Engineer: The target is large ribosomal subunit protein eL31: MAPTKKGEKKKGRSAINEVVTREYTINVHKRIHGVSFKKRAPRAIKEIRKFAVKEMGTPDVRIDTRLNKAVWSKGVRNVPYRIRVRLSRKRNEDEDSPNKLYTLVTYVPVTTCKGLQTVNVDEN

The starting antibody Fv, numbered sequentially along each chain, is: VH: QVQLQQSGAELMKPGASVKISCKATGYSILDDIMAWVKQRPGHGLEWIGEIYARYGFANYNEKFKGKATFTADTSSNTAYMQLSSLTSEDSAVYYCARKSRSTEALDYWGQGTTLTVSS VL: DIQMTQTTSSLSASLGDRVTISCRASQDIEKFLNWYQQKPDGTVKLLIYYVSYLHSGVPSRFSGSGSGTDYSLTISNLEQEDIATYFCQQNHDFDWTFGGGTKLEIK

The two are predicted to dock like this:
Amino acid sequence: MAPTKKGEKKKGRSAINEVVTREYTINVHKRIHGVSFKKRAPRAIKEIRKFAVKEMGTPDVRIDTRLNKAVWSKGVRNVPYRIRVRLSRKRNEDEDSPNKLYTLVTYVPVTTCKGLQTVNVDEN
Amino acid sequence: QVQLQQSGAELMKPGASVKISCKATGYSILDDIMAWVKQRPGHGLEWIGEIYARYGFANYNEKFKGKATFTADTSSNTAYMQLSSLTSEDSAVYYCARKSRSTEALDYWGQGTTLTVSS
Amino acid sequence: DIQMTQTTSSLSASLGDRVTISCRASQDIEKFLNWYQQKPDGTVKLLIYYVSYLHSGVPSRFSGSGSGTDYSLTISNLEQEDIATYFCQQNHDFDWTFGGGTKLEIK
Repeated sequence: MAPTKKGEKKKGRSAINEVVTREYTINVHKRIHGVSFKKRAPRAIKEIRKFAVKEMGTPDVRIDTRLNKAVWSKGVRNVPYRIRVRLSRKRNEDEDSPNKLYTLVTYVPVTTCKGLQTVNVDEN
Repeated sequence: QVQLQQSGAELMKPGASVKISCKATGYSILDDIMAWVKQRPGHGLEWIGEIYARYGFANYNEKFKGKATFTADTSSNTAYMQLSSLTSEDSAVYYCARKSRSTEALDYWGQGTTLTVSS
Repeated sequence: DIQMTQTTSSLSASLGDRVTISCRASQDIEKFLNWYQQKPDGTVKLLIYYVSYLHSGVPSRFSGSGSGTDYSLTISNLEQEDIATYFCQQNHDFDWTFGGGTKLEIK
């Protein structure tokens, strides 16, 4: 019966299977509170990955070079308090990969994060 | 095609130092993190630490601070671990392993290097 | 440090069996849990990352489950090549820790 109902689809792909792009502000300072200052930059990257895994539901998270530079730019001790990022869940083009989706995390340079909300980005 | 080739077994006396190498092929050590793991007979796996070759930064398990020192030579695509002031407690198999930038799992491991420290 | 406990240190099973290996964390690790296989010759390979995602080339008879503090690895249809020691590992914390390992032997 399902094949003959053109308008009735299997309840769509889970949100996890959709290509989606959203912008977020991540409170890095809150997420690394209490961390040794000698480990702040690598710890900040780890917290950004954990954020992306939770928000996008994929364990394969790829950090763009510009984001790495933004986090590491003031050395291992001095990380941005807040950082604006774009999380893009994308299809993995390697068909031999067991995982069909990954999340690309890119840096969104802004003068201030104040008042910025989580938004969907249509161009993806 | 990713492979990690470690240097051969070492027999050392107490108080000496040893340097274990881990040569990577199939990727650049600047692109991922190199971790080091210890396994004593009858014991599990113990994380020693890791090196971020791109940033010249090493993170050590507190237990191994002062014992282990990590370096990397990007021209030969080789990571190194030096163990100092050897004791019998350092007798173990030591592995290098790549920490994936995307999943942070140890997705490829070297073959292991056996270190024996005896008087 | 987050302690990872594998209460079963050794386990015997027959070919074709379904085997489950348990792993418990001392605190919630939010599914940042990986599984490794160490063969008798010392070779170590990643099996599963983030609880249930198979690493490339790993047979589908391996599966993982769990959340919070309790996790497991299941091997269905046990094969001779599955003789190994299996380790869980958390990568939730910056300082990683491994479980003590579970040695699997075939009768």

Analyst: Every structure and binding effect here is computed, and none is measured.

Engineer: Might swapping VH Ser102 to Val and VH Thr103 to Trp be expected to give poorer binding?

Analyst: Yes, far poorer binding is expected. In CDR-H3, VH Ser102 hydrogen-bonds through its backbone to the target's Arg49 and Val61, while VH Thr103 grazes Pro59 and Asp60. The candidate has no reliable pose. Branching or added bulk may disturb the backbone pairing, but neither swap is isolated.

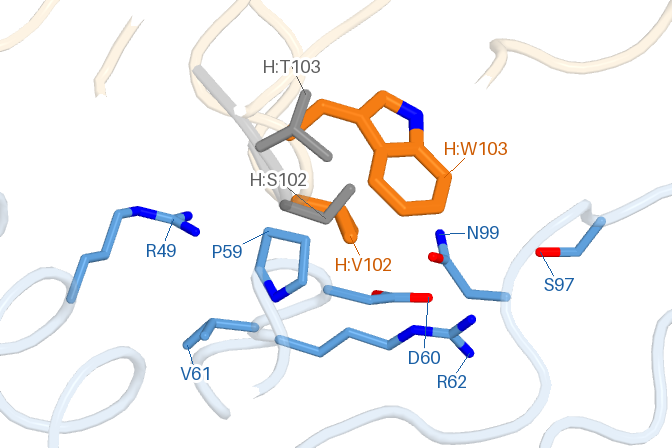
VH Ser102 to Val and Thr103 to Trp near the target's Arg49, Pro59, Asp60 and Val61, with old side chains gray, new ones orange and target residues blue. Here and below, any dashes link polar atoms that lie close in one sampled model; only those that persist from model to model count as bonds in the text.

Engineer: Do VL Phe32 to Arg, Tyr50 to Leu and Asp93 to Gly outperform the incumbent, our best design so far?

Analyst: No, they are predicted to underperform badly. VL Phe32 rests against the target's Lys50 and Val53, VL Tyr50 covers Val53 and Pro59, and VL Asp93 brushes Lys46. Afterwards, no dependable placement emerges. Losing both rings and adding positive charge beside lysines could each contribute.

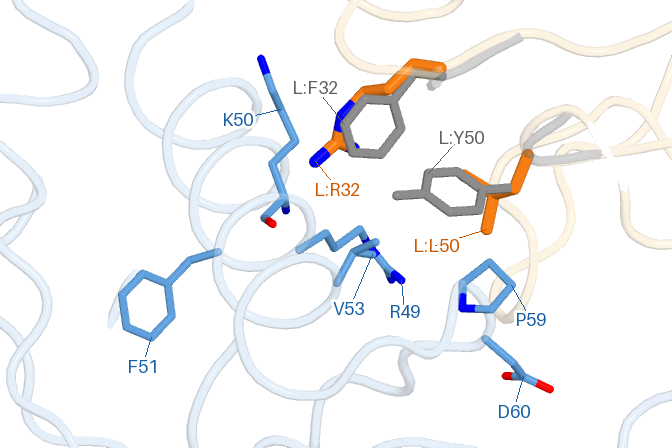
VL Phe32 to Arg and Tyr50 to Leu, overlaid on the earlier pose near the target's Lys50, Val53 and Pro59.

Engineer: Do VH Tyr55 to His and VL His92 to Leu weaken or strengthen the grip?

Analyst: They greatly weaken the predicted grip. VH Tyr55 lies against the target's Trp72, and the backbone of VL His92 hydrogen-bonds to Lys50. The candidate's pose is uncertain. Histidine may cover tryptophan less well, though either swap could be responsible.

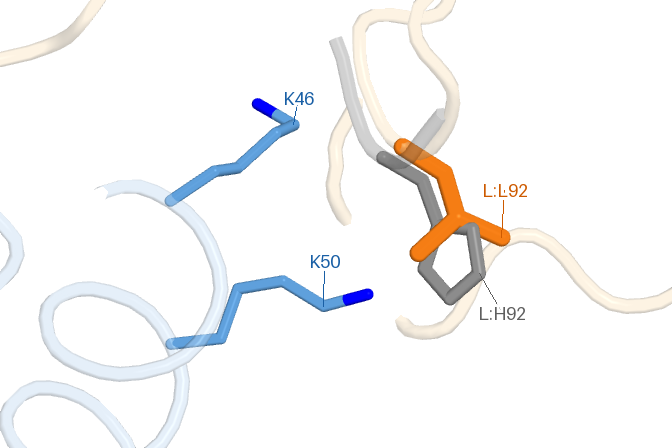
VL His92 to Leu, overlaid on the earlier pose beside the target's Lys46 and Lys50.

Engineer: With VH Arg101 to Leu, is binding less or more avid?

Analyst: Much less avid, by prediction. VH Arg101 makes a backbone hydrogen bond to the target's Arg49, and with leucine there is no convincing pose. Leucine could supply the same backbone atoms, so the contacts don't explain the drop.

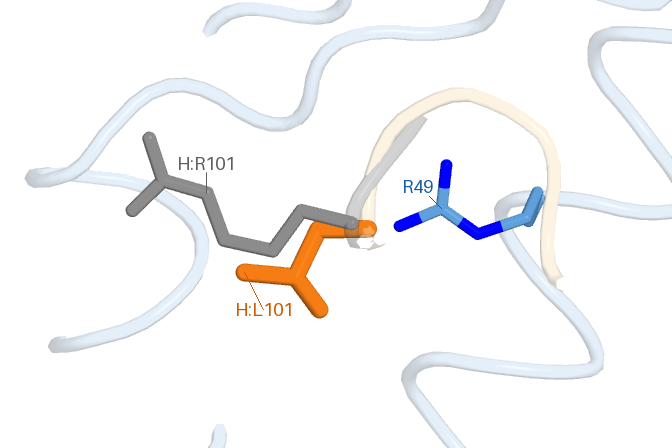
VH Arg101 to Leu beside the target's Arg49.

Engineer: Should we expect poorer binding from VL Tyr50 to Phe?

Analyst: No, predicted binding is similar, and the incumbent stays. Both rings sit against the target's Val53 and Pro59. This nonpolar patch seems to use the ring, with little need for the hydroxyl.

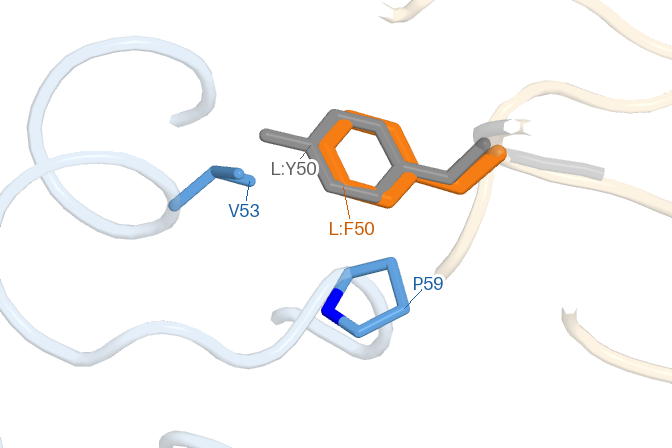
VL Tyr50 to Phe beside the target's Val53 and Pro59.

Engineer: Does VH Tyr55 to Leu outperform the incumbent?

Analyst: No, it falls far behind in the predictions. Leucine still meets the target's Trp72, as tyrosine does, so contact alone is insufficient. Tyrosine's broad aromatic face or its hydroxyl may supply something leucine lacks.

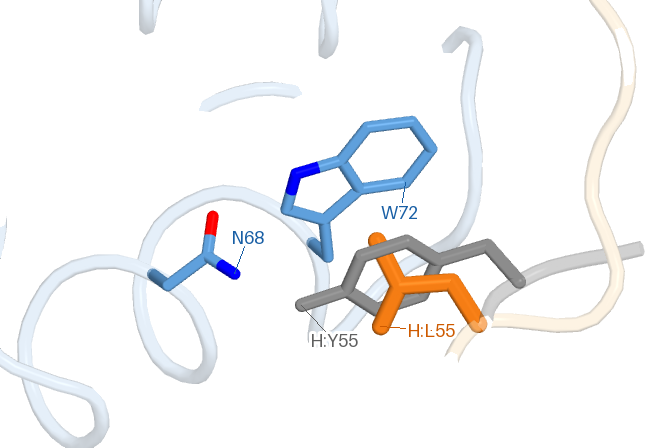
VH Tyr55 to Leu near the target's Asn68 and Trp72.

Engineer: What do VH Asn59 to Trp and VL Asp93 to Trp do to the grip?

Analyst: They weaken it sharply in the model. The original residues only skim the target's Lys39 and Lys46, respectively, yet the candidate finds no settled pose. The large rings may crowd the interface, and losing aspartate removes negative charge near a basic surface.

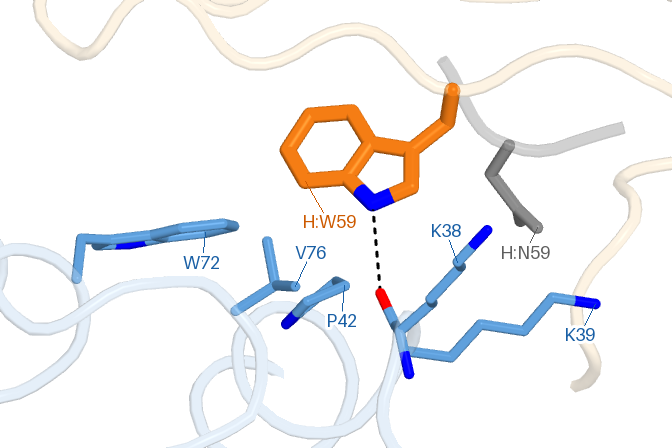
VH Asn59 to Trp near the target's Lys39, Pro42 and Val76.

Engineer: Is a candidate with VH Phe57 to His and Ser102 to Asn less or more avid?

Analyst: About equally avid, as computed, so neither swap is kept. VH Phe57 contacts the target's Pro42, Trp72 and Val76. Histidine keeps Trp72 and Val76 but trades Pro42 for Lys38, hydrogen-bonding to its backbone. VH Asn102 preserves serine's backbone bonds and reaches the target's Arg62, while VH Tyr55 gains a hydrogen bond to Asn68. Gains and losses may cancel.

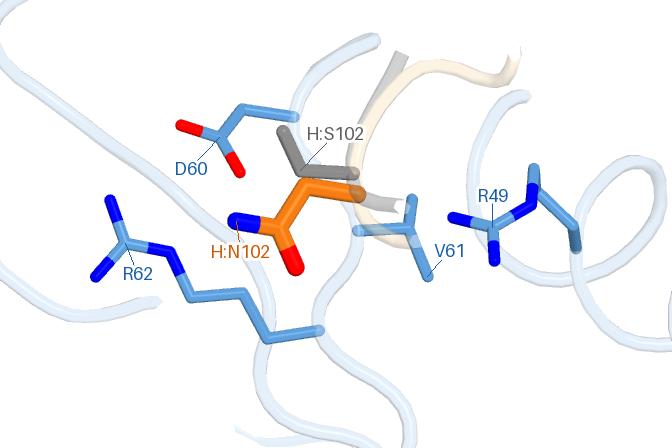
VH Ser102 to Asn near the target's Arg49, Val61 and Arg62.

Engineer: Might VH Tyr55 to Val with VL Tyr50 to Asp bind more poorly?

Analyst: Yes, much poorer binding is expected. These tyrosines cover the target's Trp72 and its Val53–Pro59 patch, respectively, and without them the pose is unresolved. Valine is short, and aspartate puts charge against a nonpolar surface, so both are plausible causes.

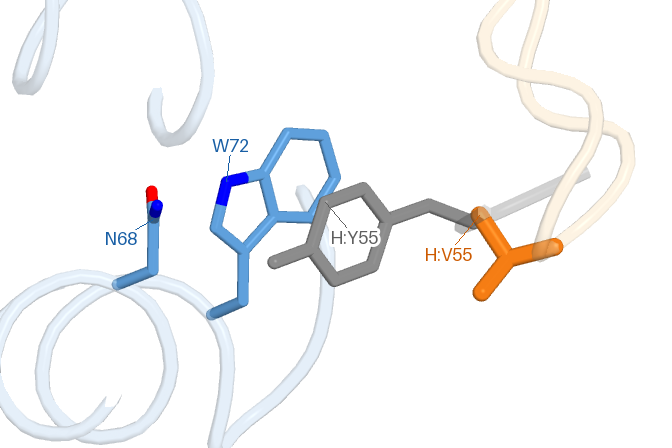
VH Tyr55 to Val, overlaid on the earlier pose near the target's Asn68 and Trp72.

Engineer: Does VH Asn59 to Phe beat the incumbent?

Analyst: No, it is predicted to underperform. Where asparagine grazes the target's Lys39, phenylalanine presses against Lys39, Pro42 and Val76. However, VH Phe57 loses its contact with Pro42, suggesting that the rings compete for space.

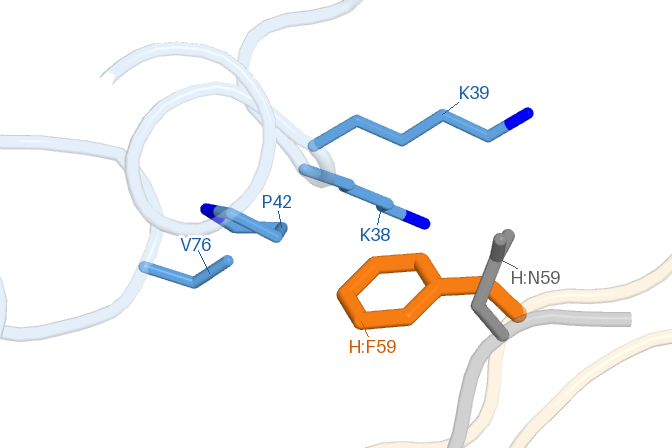
VH Asn59 to Phe near the target's Lys39, Pro42 and Val76.

Engineer: Does VL Phe94 to Leu weaken or strengthen the grip?

Analyst: It strengthens the predicted grip, making this candidate the incumbent. In CDR-L3, phenylalanine lies against the target's Lys39, Pro42 and Arg43. Leucine keeps those contacts and adds Lys46. A smaller, more flexible hydrophobic side chain may nestle better among the proline and the carbon stems of these basic residues.

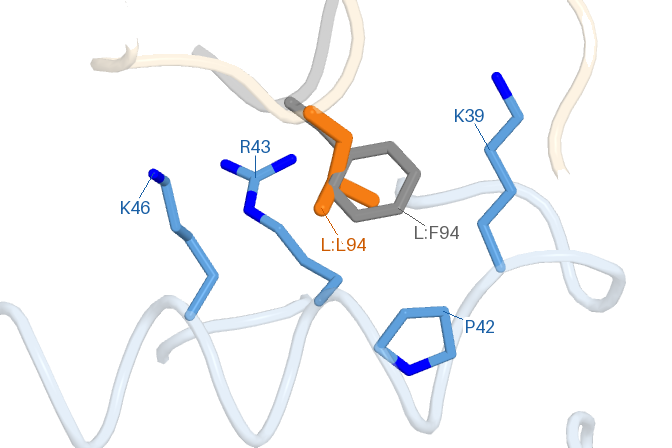
VL Phe94 to Leu among the target's Lys39, Pro42, Arg43 and Lys46.

Engineer: Do VH Tyr52 to Phe, VL Phe32 to Val and VL Asn91 to Leu make binding less or more avid?

Analyst: Far less avid, the predictions say. In the incumbent, VH Tyr52 contacts the target's Pro42 and Trp72, VL Phe32 leans on Lys50, and VL Asn91 bonds through its backbone to Lys46. The candidate lacks a trustworthy pose. A hydroxyl, a ring and an amide disappear together, so their effects can't be separated.

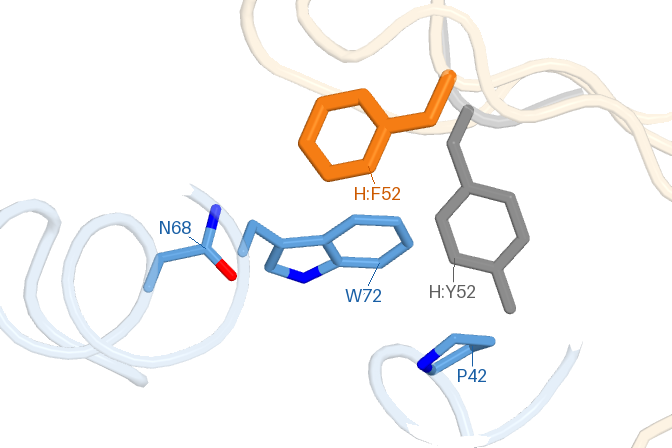
VH Tyr52 to Phe near the target's Pro42, Asn68 and Trp72.

Engineer: Would you expect poorer binding from VH Ile33 to Tyr, VH Ala58 to Ser and VL Trp96 to Phe?

Analyst: No, predicted binding improves, and all three join VL Leu94 in the incumbent. None of the old residues steadily contacts the target, and of the new ones only VH Tyr33 reaches it, brushing Pro42 and Trp72. Meanwhile, VH Tyr52 leaves the target's Pro42 and hydrogen-bonds to Asn68. The benefit may come indirectly from repacked loops, with no single swap taking the credit.

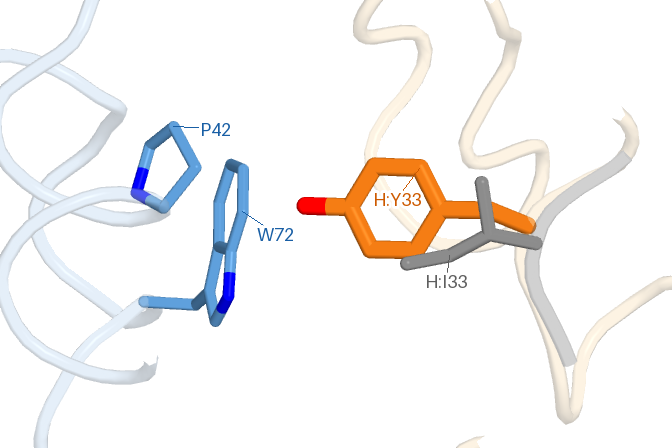
VH Ile33 to Tyr near the target's Pro42 and Trp72.

Engineer: Do VH Arg101 to Pro and Ser102 to Phe outperform the incumbent?

Analyst: Yes, they are predicted to outperform it, and both are kept. The backbone bonds to the target's Arg49 and Val61 survive, and VH Phe102 adds packing against Asp60 and Arg62, although VL Leu54 loses a backbone bond to Asn99. Proline may stiffen the loop in a useful shape while phenylalanine covers more surface, but neither is isolated. Arginine therefore seems dispensable at VH 101 in this setting, despite the leucine result.

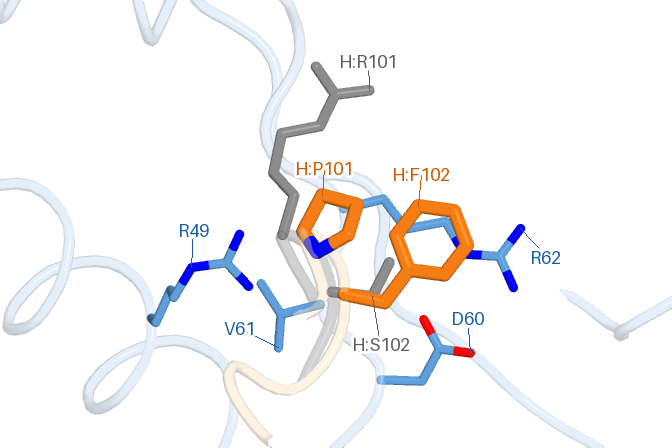
VH Arg101 to Pro and Ser102 to Phe near the target's Arg49, Asp60, Val61 and Arg62.

Engineer: Which design is best overall?

Analyst: This incumbent, with VH Tyr33, Ser58, Pro101 and Phe102, plus VL Leu94 and Phe96. It has a confidently modelled interface and is predicted to bind far better than the start.

Its sequence is: VH: QVQLQQSGAELMKPGASVKISCKATGYSILDDYMAWVKQRPGHGLEWIGEIYARYGFSNYNEKFKGKATFTADTSSNTAYMQLSSLTSEDSAVYYCARKSPFTEALDYWGQGTTLTVSS VL: DIQMTQTTSSLSASLGDRVTISCRASQDIEKFLNWYQQKPDGTVKLLIYYVSYLHSGVPSRFSGSGSGTDYSLTISNLEQEDIATYFCQQNHDLDFTFGGGTKLEIK

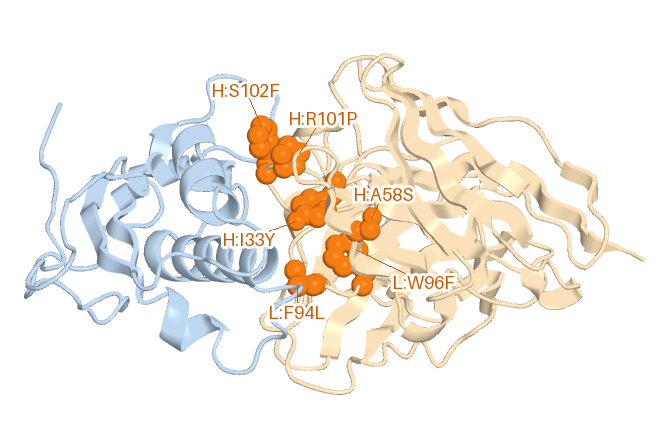
The final complex, with the target pale blue, the binder pale orange and side chains that differ from the start as orange spheres.

Engineer: What does this target want from a binder?

Analyst: The predictions favor aromatic cover on two patches: VH Tyr52, Tyr55 and Phe57 around the target's helical Trp72, and VL Tyr49, Tyr50 and Tyr53 around its loop residue Pro59. Phenylalanine serves equally at VL 50.

Along the target's basic helix, they favor leucine at VL 94 and retain VL Phe32 against Lys50, with backbone bonds from VL 91 and 92. Acidic side chains complement the positive charge: VH Glu104 forms salt bridges with the target's Lys46 and Arg49, and VL Asp95 with nearby Lys39, though neither is varied here. CDR-H3 is best kept bonded to the target's Arg49 and strand residue Val61, with VH Pro101 and Phe102 as the preferred pair.

The predictions disfavor leucine at VH 55 or 101, combinations that strip rings from the interface, and bulky aromatics at VH 59, where the retained asparagine hydrogen-bonds to the target's Lys39 in the final design.